Scientist: How does a small helical protein grip a surface where exposed hydrophobic side chains lie among charged ones? It has to cover the greasy parts without stranding the charges. Our target is an HNH domain-containing protein from an unclassified Caudoviricetes virus.

Target sequence: MGKKRRHTRVPPKPKSYSRALPGQCRFCAKPIFKNGFIHKRAQWHPMCALTWTIMNSPKDARRFVFIRDHGICAHCNYDCSPQGPDHARQIVQKLMQGFEVRKLGNWQLDHIVPLFAAQGNPDMWKLPNMQTLCEKCHVKKSKQDNETYSEFLCS

Starting 68-residue minibinder: MKLMLDAIGQVIQKLNPEDKAKFMPRLKELRARYEEIKAAGDKEAMRELRKEVKGFLYKVFYVYFQQQ

Backbone model:
């Protein structure tokens, strides 16, 4: 018994693919050490917590993907940036200086292996599994994912 | 802020030697400034430092993700 819950921008909680015990990281399930001893009160490695924060912050994840891709669609090479390559480079510089930039162009952050098929693999929540797709390519890719990974859609 | 600086430090330690050497001086500077500003209670300076730390976080983590 379980109601299927759709969270298009939020990954499953770590316990859904890891049964972390006291002193194990909720993201990677590996031990957390403090001064050479297992830190039973800790729930996250700092890097794992930051990775999770990126994954649970669509704003930050989109910024990391833009810093890498500059708004260029991975499938068709269409430039989805707001005002083209020179402006995209300026946006990247501002982001790397900590400035807020509201418009990053009309594109979708797409997980190459969709998160519903991640099977608890924490690498699926990292930048290498993220790509920039224009709206048309994103729709096409999403349909392909539903067929390719249909066994994970049994809701 | 301290958690963010600690996470950045752990990522820097995992980078190749050239990038580690490039980023460590900035991390040390930011940590020192954080302790100074925290002790002074200067909320405006802390807000500005947070922007700098966030920008540094993006730089370091981007490099880390590129290297896997």
């Amino acid at each position: 018994m379980g109601k299927k819950r759709r969270h298009t921008r939020v990954p499953p909680k770590p316990k859904s693919y890891s049964r972390a015990l006291p002193g194990q990281c909720r993201f990677c399930a590996k031990p957390i050490f403090k001064n050479g001893f297992i830190h039973k009160r800790a729930q996250w490695h700092p890097m794992c917590a930051l990775t999770w924060t990126i994954m649970n912050s669509p704003k930050d994840a989109r910024r990391f993907v833009f810093i890498r891709d500059h708004g260029i669609c991975a499938h068709c090479n269409y430039d989805c940036s707001p005002q083209g390559p020179d402006h995209a480079r300026q946006i990247v510089q501002k982001l790397m200086q900590g400035f807020e930039v509201r418009k990053l162009g009309n594109w979708q952050l797409d997980h190459i292996v969709p998160l519903f098929a991640a099977q608890g693999n924490p690498d699926m929540w990292k930048l290498p599994n993220m790509q920039t797709l224009c709206e048309k390519c994103h729709v096409k890719k999403s349909k392909q994912d539903n067929e390719t990974y249909s066994e994970f859609l049994c809701s | 802020m301290k958690l963010m600086l600690d996470a950045i430090g752990q990522v820097i330690q995992k980078l190749n030697p050239e990038d580690k050497a490039k980023f460590m001086p900035r991390l040390k500077e930011l940590r020192a400034r954080y302790e100074e500003i925290k002790a002074a209670g200067d909320k405006e300076a802390m807000r500005e430092l947070r922007k700098e730390v966030k920008g540094f976080l993006y730089k370091v983590f981007y490099v880390y993700f590129q290297q896997q």

Colleague: Every structure and binding outcome here comes from computation, with no measurement behind it. The starting binder leans mainly on helix 3. Its Tyr58 hydrogen-bonds to target Asp60 and Arg63, while its Tyr58, Phe61 and Tyr62 together cover target Phe64 and Ile67. Each candidate is compared with the incumbent, the best design so far.

Scientist: Does F61Q, in helix 3, compromise recognition of the target?

Colleague: No, predicted recognition is about the same, so the starting design stays. Like the phenylalanine, Gln61 rests against target Phe64, and it also reaches target Ile54. Helix 1 gains contacts while binder Tyr58 loses target Ile67, so gains and losses may cancel.

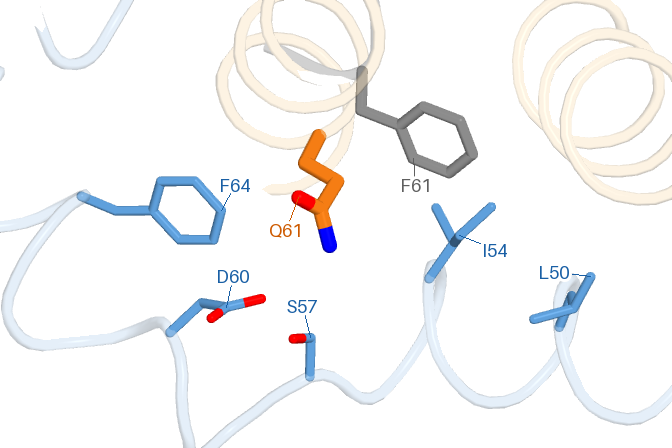
F61Q near target Leu50, Ile54 and Phe64, with the old side chain gray, the new one orange and target residues blue. The close-ups each come from a single predicted structure, whose polar contacts are dashed; a bond that most other predictions lack is treated as absent in the text.

Scientist: If we make F61W, do we lose affinity?

Colleague: No, predicted affinity is kept, though the incumbent stays. The larger ring retains target Phe64 and adds target Thr51, while binder Lys54 switches its salt bridge from target Glu100 to Asp60. Position 61 seems to tolerate quite different side chains.

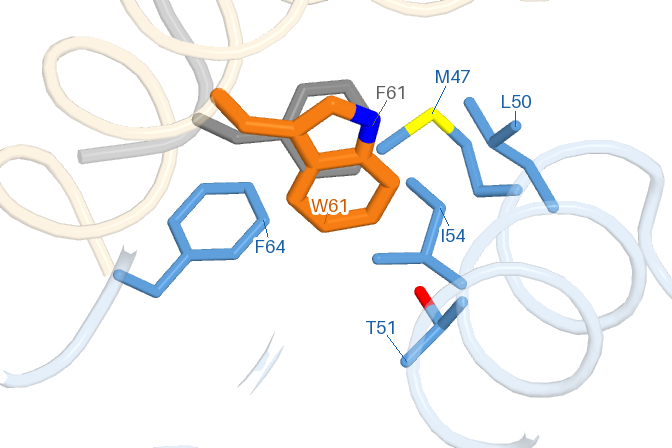
F61W beside target Leu50, Thr51 and Phe64.

Scientist: Explain briefly how E52Q with Y62K, both in helix 3, changes binding.

Colleague: The pair boosts predicted binding and becomes the incumbent. Position 52 has no lasting target contact before or after. Lys62 keeps the tyrosine's contacts with target Ile67 and Met96, plausibly through its hydrocarbon stem, but leaves target Arg68. The binder shifts, bringing its Val11 and Lys14 against target Pro46. Neither mutation can be credited alone.

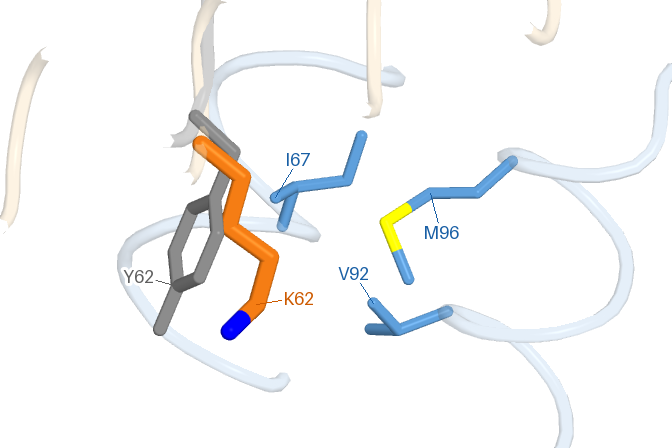
Y62K by target Ile67, Val92 and Met96, with the old binder laid onto the new pose.

Scientist: Do G55Y and L57F, in the same helix, make this a weaker binder?

Colleague: Yes, far weaker in the prediction, with no reliable bound arrangement. Binder Gly55 grazes the target from Leu95 to Gly98, and binder Leu57 lies against target Phe64. A tyrosine may not fit where glycine allows so close an approach, but either mutation could contribute.

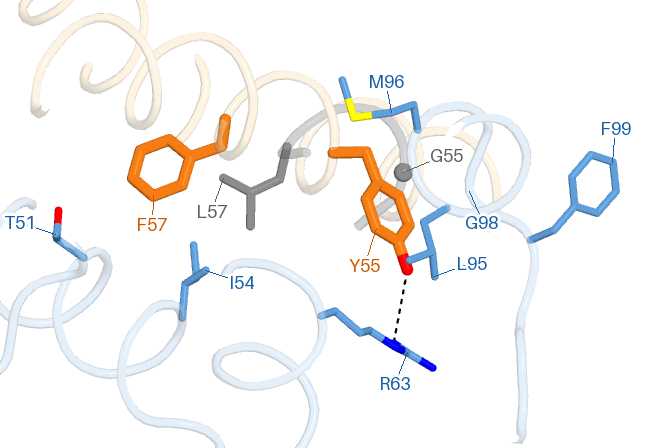
L57F and G55Y with target Ile54, Arg63, Leu95, Met96 and Gly98.

Scientist: Is F56M neutral as far as binding goes?

Colleague: No, it is predicted to be detrimental and is dropped. Binder Phe56 only brushes target Met96, and methionine makes no persistent contact. So small a loss explains little; perhaps the ring helps support the binder's own fold.

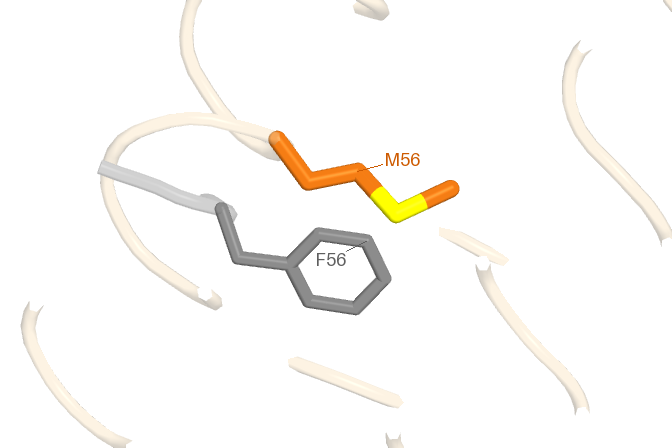
F56M, with no target residue close enough to be drawn.

Scientist: Does K14V in helix 1, together with G55M, compromise recognition?

Colleague: Yes, predicted recognition suffers badly, and the binder's placement becomes uncertain. Binder Lys14 hydrogen-bonds to the backbone of target Phe33 and touches target Pro46. Valine's side chain cannot make that bond, and methionine adds bulk at position 55. Their effects cannot be separated.

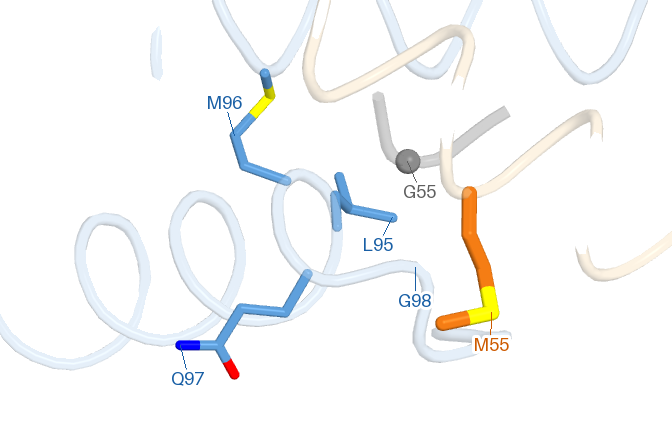
G55M beside target Leu95, Met96, Gln97 and Gly98.

Scientist: If we make G55R and Y58F, do we lose affinity?

Colleague: Yes, predicted affinity falls sharply, and no dependable complex emerges. In the incumbent, Tyr58 hydrogen-bonds to target Asp60 and Arg63 and nestles among target Phe64, Ile67, Leu95 and Met96. Phenylalanine keeps the ring without the hydroxyl, but arginine may crowd position 55, so the hydroxyl's own worth stays unknown.

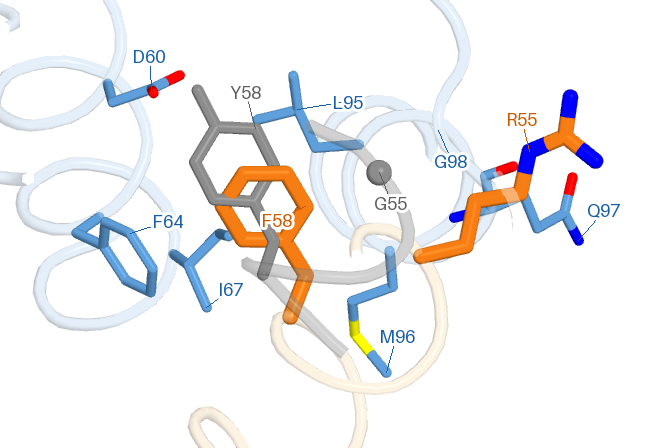
Y58F and G55R among target Asp60, Phe64, Ile67, Leu95 and Met96.

Scientist: How does L57T with Y58T change binding?

Colleague: It severely erodes predicted binding, leaving the docking unresolved. Both original side chains touch target Phe64. Threonine is short, polar and less suited to helices, so the pair probably gives up much of that hydrophobic cover.

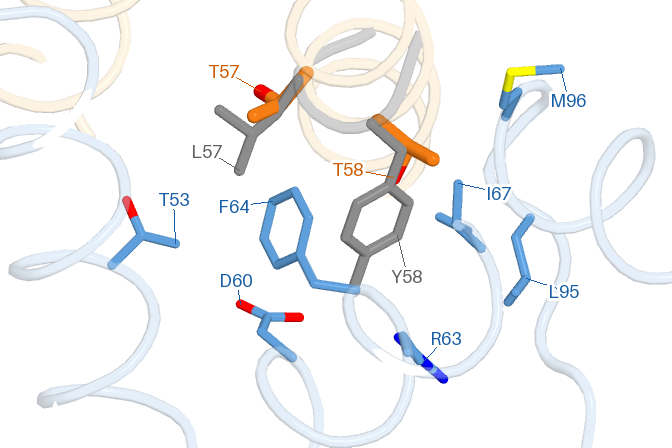
Y58T and L57T, laid onto the earlier pose, near target Asp60, Arg63, Phe64 and Ile67.

Scientist: Does Y58A alone make it a weaker binder?

Colleague: Yes, much weaker by prediction, with no trustworthy placement. Alanine suits a helix, but its methyl group can neither span the hydrophobic patch nor hydrogen-bond to target Asp60 and Arg63. This isolates binder Tyr58 and suggests it is an anchor.

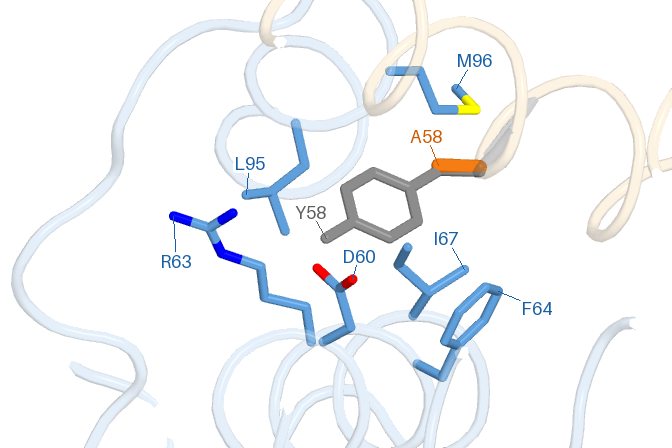
Y58A, laid onto the earlier pose, facing target Asp60, Arg63, Phe64 and Leu95.

Scientist: Is K54Q with G55Y a neutral change?

Colleague: No, it is computed to be highly detrimental, and the binding mode is left in doubt. Glutamine lacks the charge for binder Lys54's salt bridge to target Asp60, while tyrosine again replaces the closely placed glycine. Crowding is a plausible common thread, though the lost charge may matter too.

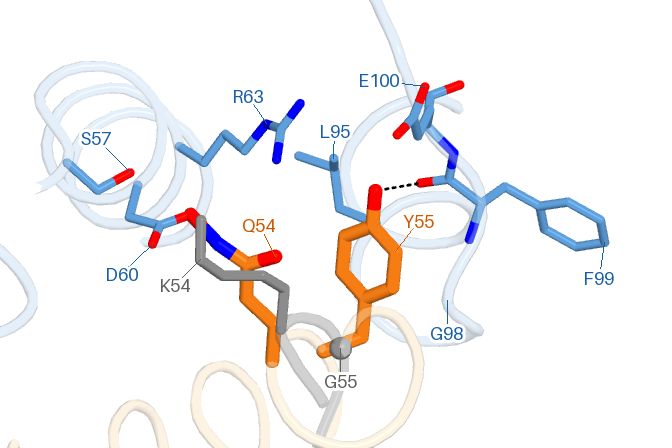
G55Y and K54Q near target Asp60, Arg63, Leu95 and Glu100.

Scientist: Does K14A with Y58I compromise recognition?

Colleague: Yes, heavily in the prediction, which finds no convincing complex. Alanine removes binder Lys14's means of bonding to the target Phe33 backbone. Isoleucine is hydrophobic but lacks tyrosine's reach and hydroxyl. Given Y58A, position 58 could account for this, though the pair cannot show it.

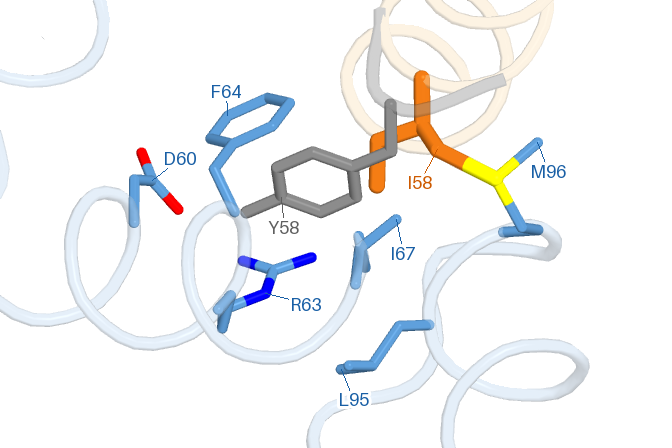
Y58I amid target Asp60, Arg63, Phe64, Ile67 and Met96.

Scientist: If we make A7P in helix 1 along with F61L, do we lose affinity?

Colleague: Yes, expected affinity drops steeply, and the binder has no assured position. Its Ala7 skims target Ala49, and its Phe61 now meets target Pro46, Leu50 and Phe64. Proline disrupts helices, and position 61 tolerated changes in the starting design, so I suspect the proline without being able to clear the leucine.

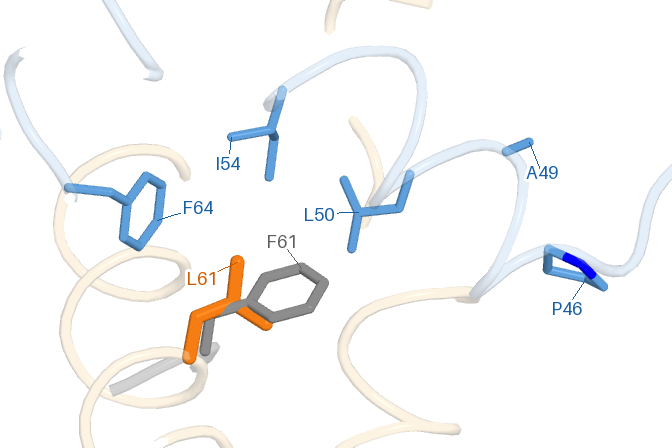
F61L next to target Pro46, Leu50 and Phe64.

Scientist: What do F56R and L57R do to binding?

Colleague: They greatly erode predicted binding, and no credible bound structure remains. The original hydrophobic side chains lie by target Met96 and Phe64, respectively. Adjacent positive charges probably suit neither that surface nor the binder's own packing.

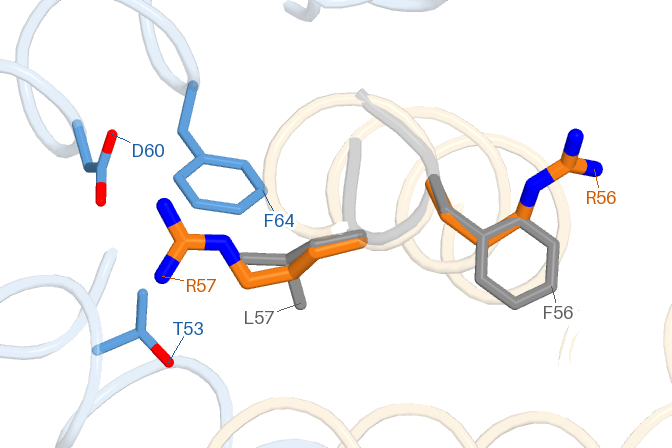
L57R and F56R, laid onto the earlier pose, near target Thr53, Asp60 and Phe64.

Scientist: Does Y58D make this a weaker binder?

Colleague: Yes, the prediction is far weaker, with the docking again uncertain. Aspartate might seem a partner for target Arg63, but it is short and brings negative charge toward target Asp60 and the hydrophobic patch. As with alanine, losing the ring and its hydroxyl is a likely cause.

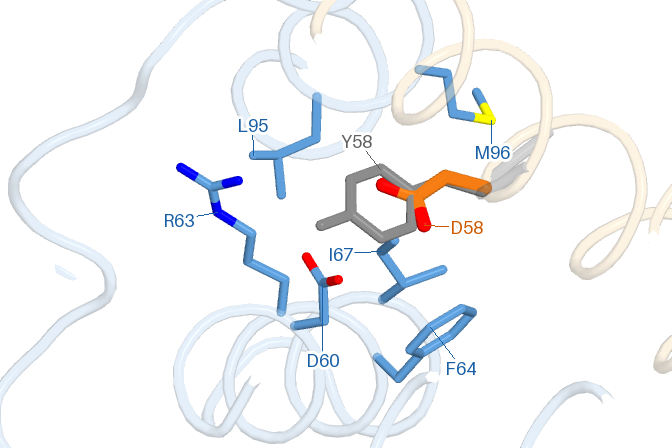
Y58D facing target Asp60, Arg63, Phe64 and Ile67.

Scientist: Is L57F neutral by itself?

Colleague: No, it is predicted to be detrimental, so the incumbent stands. Phe57 keeps target Phe64 and adds target Leu50, but binder Lys54 loses its packing against target Asp60. The extra bulk may disturb the fit. This loss is milder than with G55Y alongside, implicating the tyrosine in that earlier result.

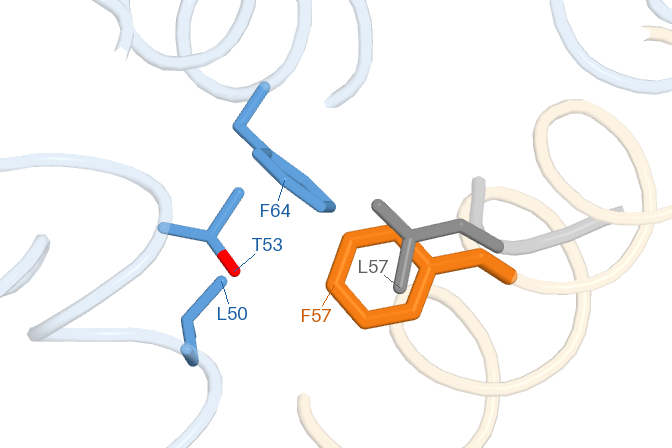
L57F beside target Leu50, Thr53 and Phe64.

Scientist: Does K59Q with F65I, both in helix 3, compromise recognition?

Colleague: No, predicted recognition improves, and this candidate becomes the incumbent. Gln59 keeps the lysine's contact with target Met96 and adds a hydrogen bond to its backbone. Position 65 trades target Met47, Leu50 and Leu127 for Arg68, and binder Phe61 gains target Ile67. The new bond is an appealing explanation, but the mutations share the credit.

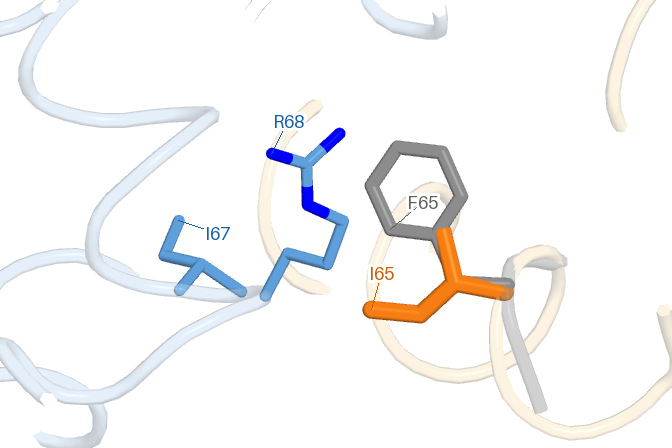
F65I near target Ile67 and Arg68, with the old binder laid onto the new pose.

Scientist: If we then make Q59L, do we lose affinity?

Colleague: Yes, modelled affinity falls a long way, so glutamine stays. Leucine still touches target Met96 but cannot hydrogen-bond to its backbone. The earlier lysine also lacked that bond, so the penalty may also reflect a branched, nonpolar side chain where a flexible, polar one fits better.

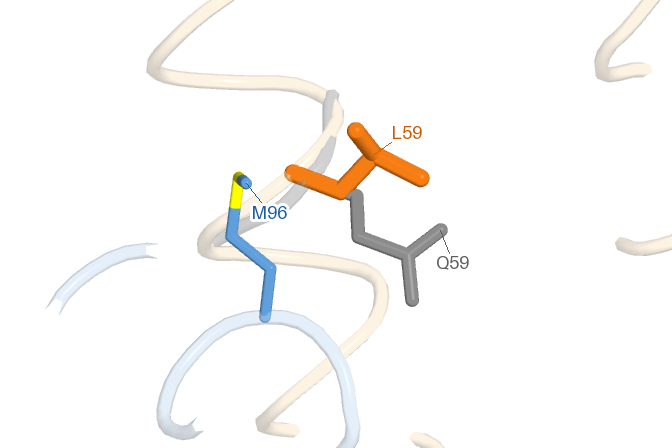
Q59L beside target Met96, with the old binder laid onto the new pose.

Scientist: How does R31Y, in helix 2, change binding?

Colleague: It boosts predicted binding and is carried forward. Neither side chain makes a lasting target contact. Binder Lys54 is no longer close to the like-charged target Arg63, but the contacts do not explain how this mutation helps. The effect is presumably indirect.

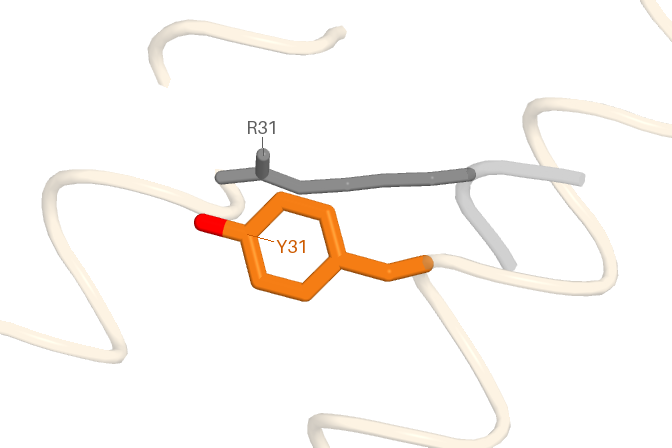
R31Y, with no target residue near enough to be drawn.

Scientist: Do G55F and K62R make it a weaker binder?

Colleague: Yes, far weaker as predicted, without a well-defined complex, so both are dropped. Binder Lys62 lies along target Ile67, Val92 and Met96, where arginine keeps the charge but has a broader tip. Phenylalanine again puts bulk against the target's Leu95 to Gly98 stretch, so arginine cannot be judged separately.

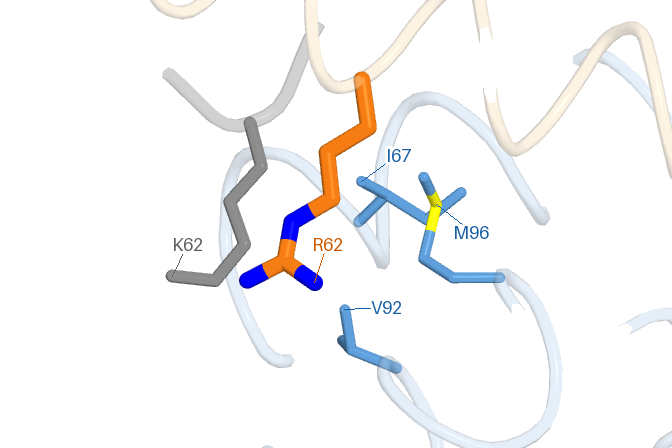
K62R against target Ile67, Val92 and Met96.

Scientist: Which design comes out best overall?

Colleague: The one carrying R31Y, E52Q, K59Q, Y62K and F65I. It is predicted to bind far better than the start, with a confidently modelled interface.

Final sequence: MKLMLDAIGQVIQKLNPEDKAKFMPRLKELYARYEEIKAAGDKEAMRELRKQVKGFLYQVFKVYIQQQ

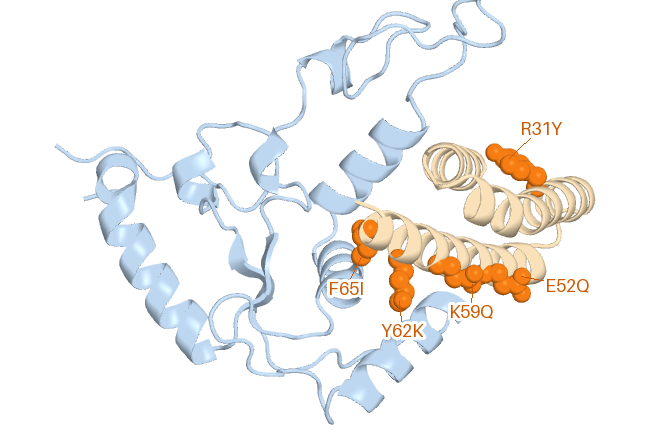
The final complex, with the target pale blue, the binder pale orange and side chains that differ from the start as orange spheres.

Scientist: So what does this target want from a binder?

Colleague: The predictions favor a helix covering target Phe64, Ile67, Leu95 and Met96. Binder Tyr58 is central, although its earlier hydrogen bonds are absent from the final model. Leu57 and Phe61 extend the hydrophobic cover, with leucine preferred to phenylalanine at 57 and some latitude at 61.

Around that core, they favor polar Gln59 bonding to the target Met96 backbone, Lys54 pairing with target Asp60, Lys62's long stem across the hydrophobic surface, and Ile65 against target Arg68. From helix 1, Leu3, Asp6, Ala7, Gln10 and Val11 together cover target Trp44, Pro46, Met47 and Leu50. Binder Phe56 and Tyr31 are worth keeping despite little or no direct contact.

They disfavor small or charged replacements for binder Tyr58 and leucine at 59. Bulk at Gly55 fares badly every time, though always alongside another mutation. With the same caveat, they argue against proline in helix 1 and arginines at 56 and 57.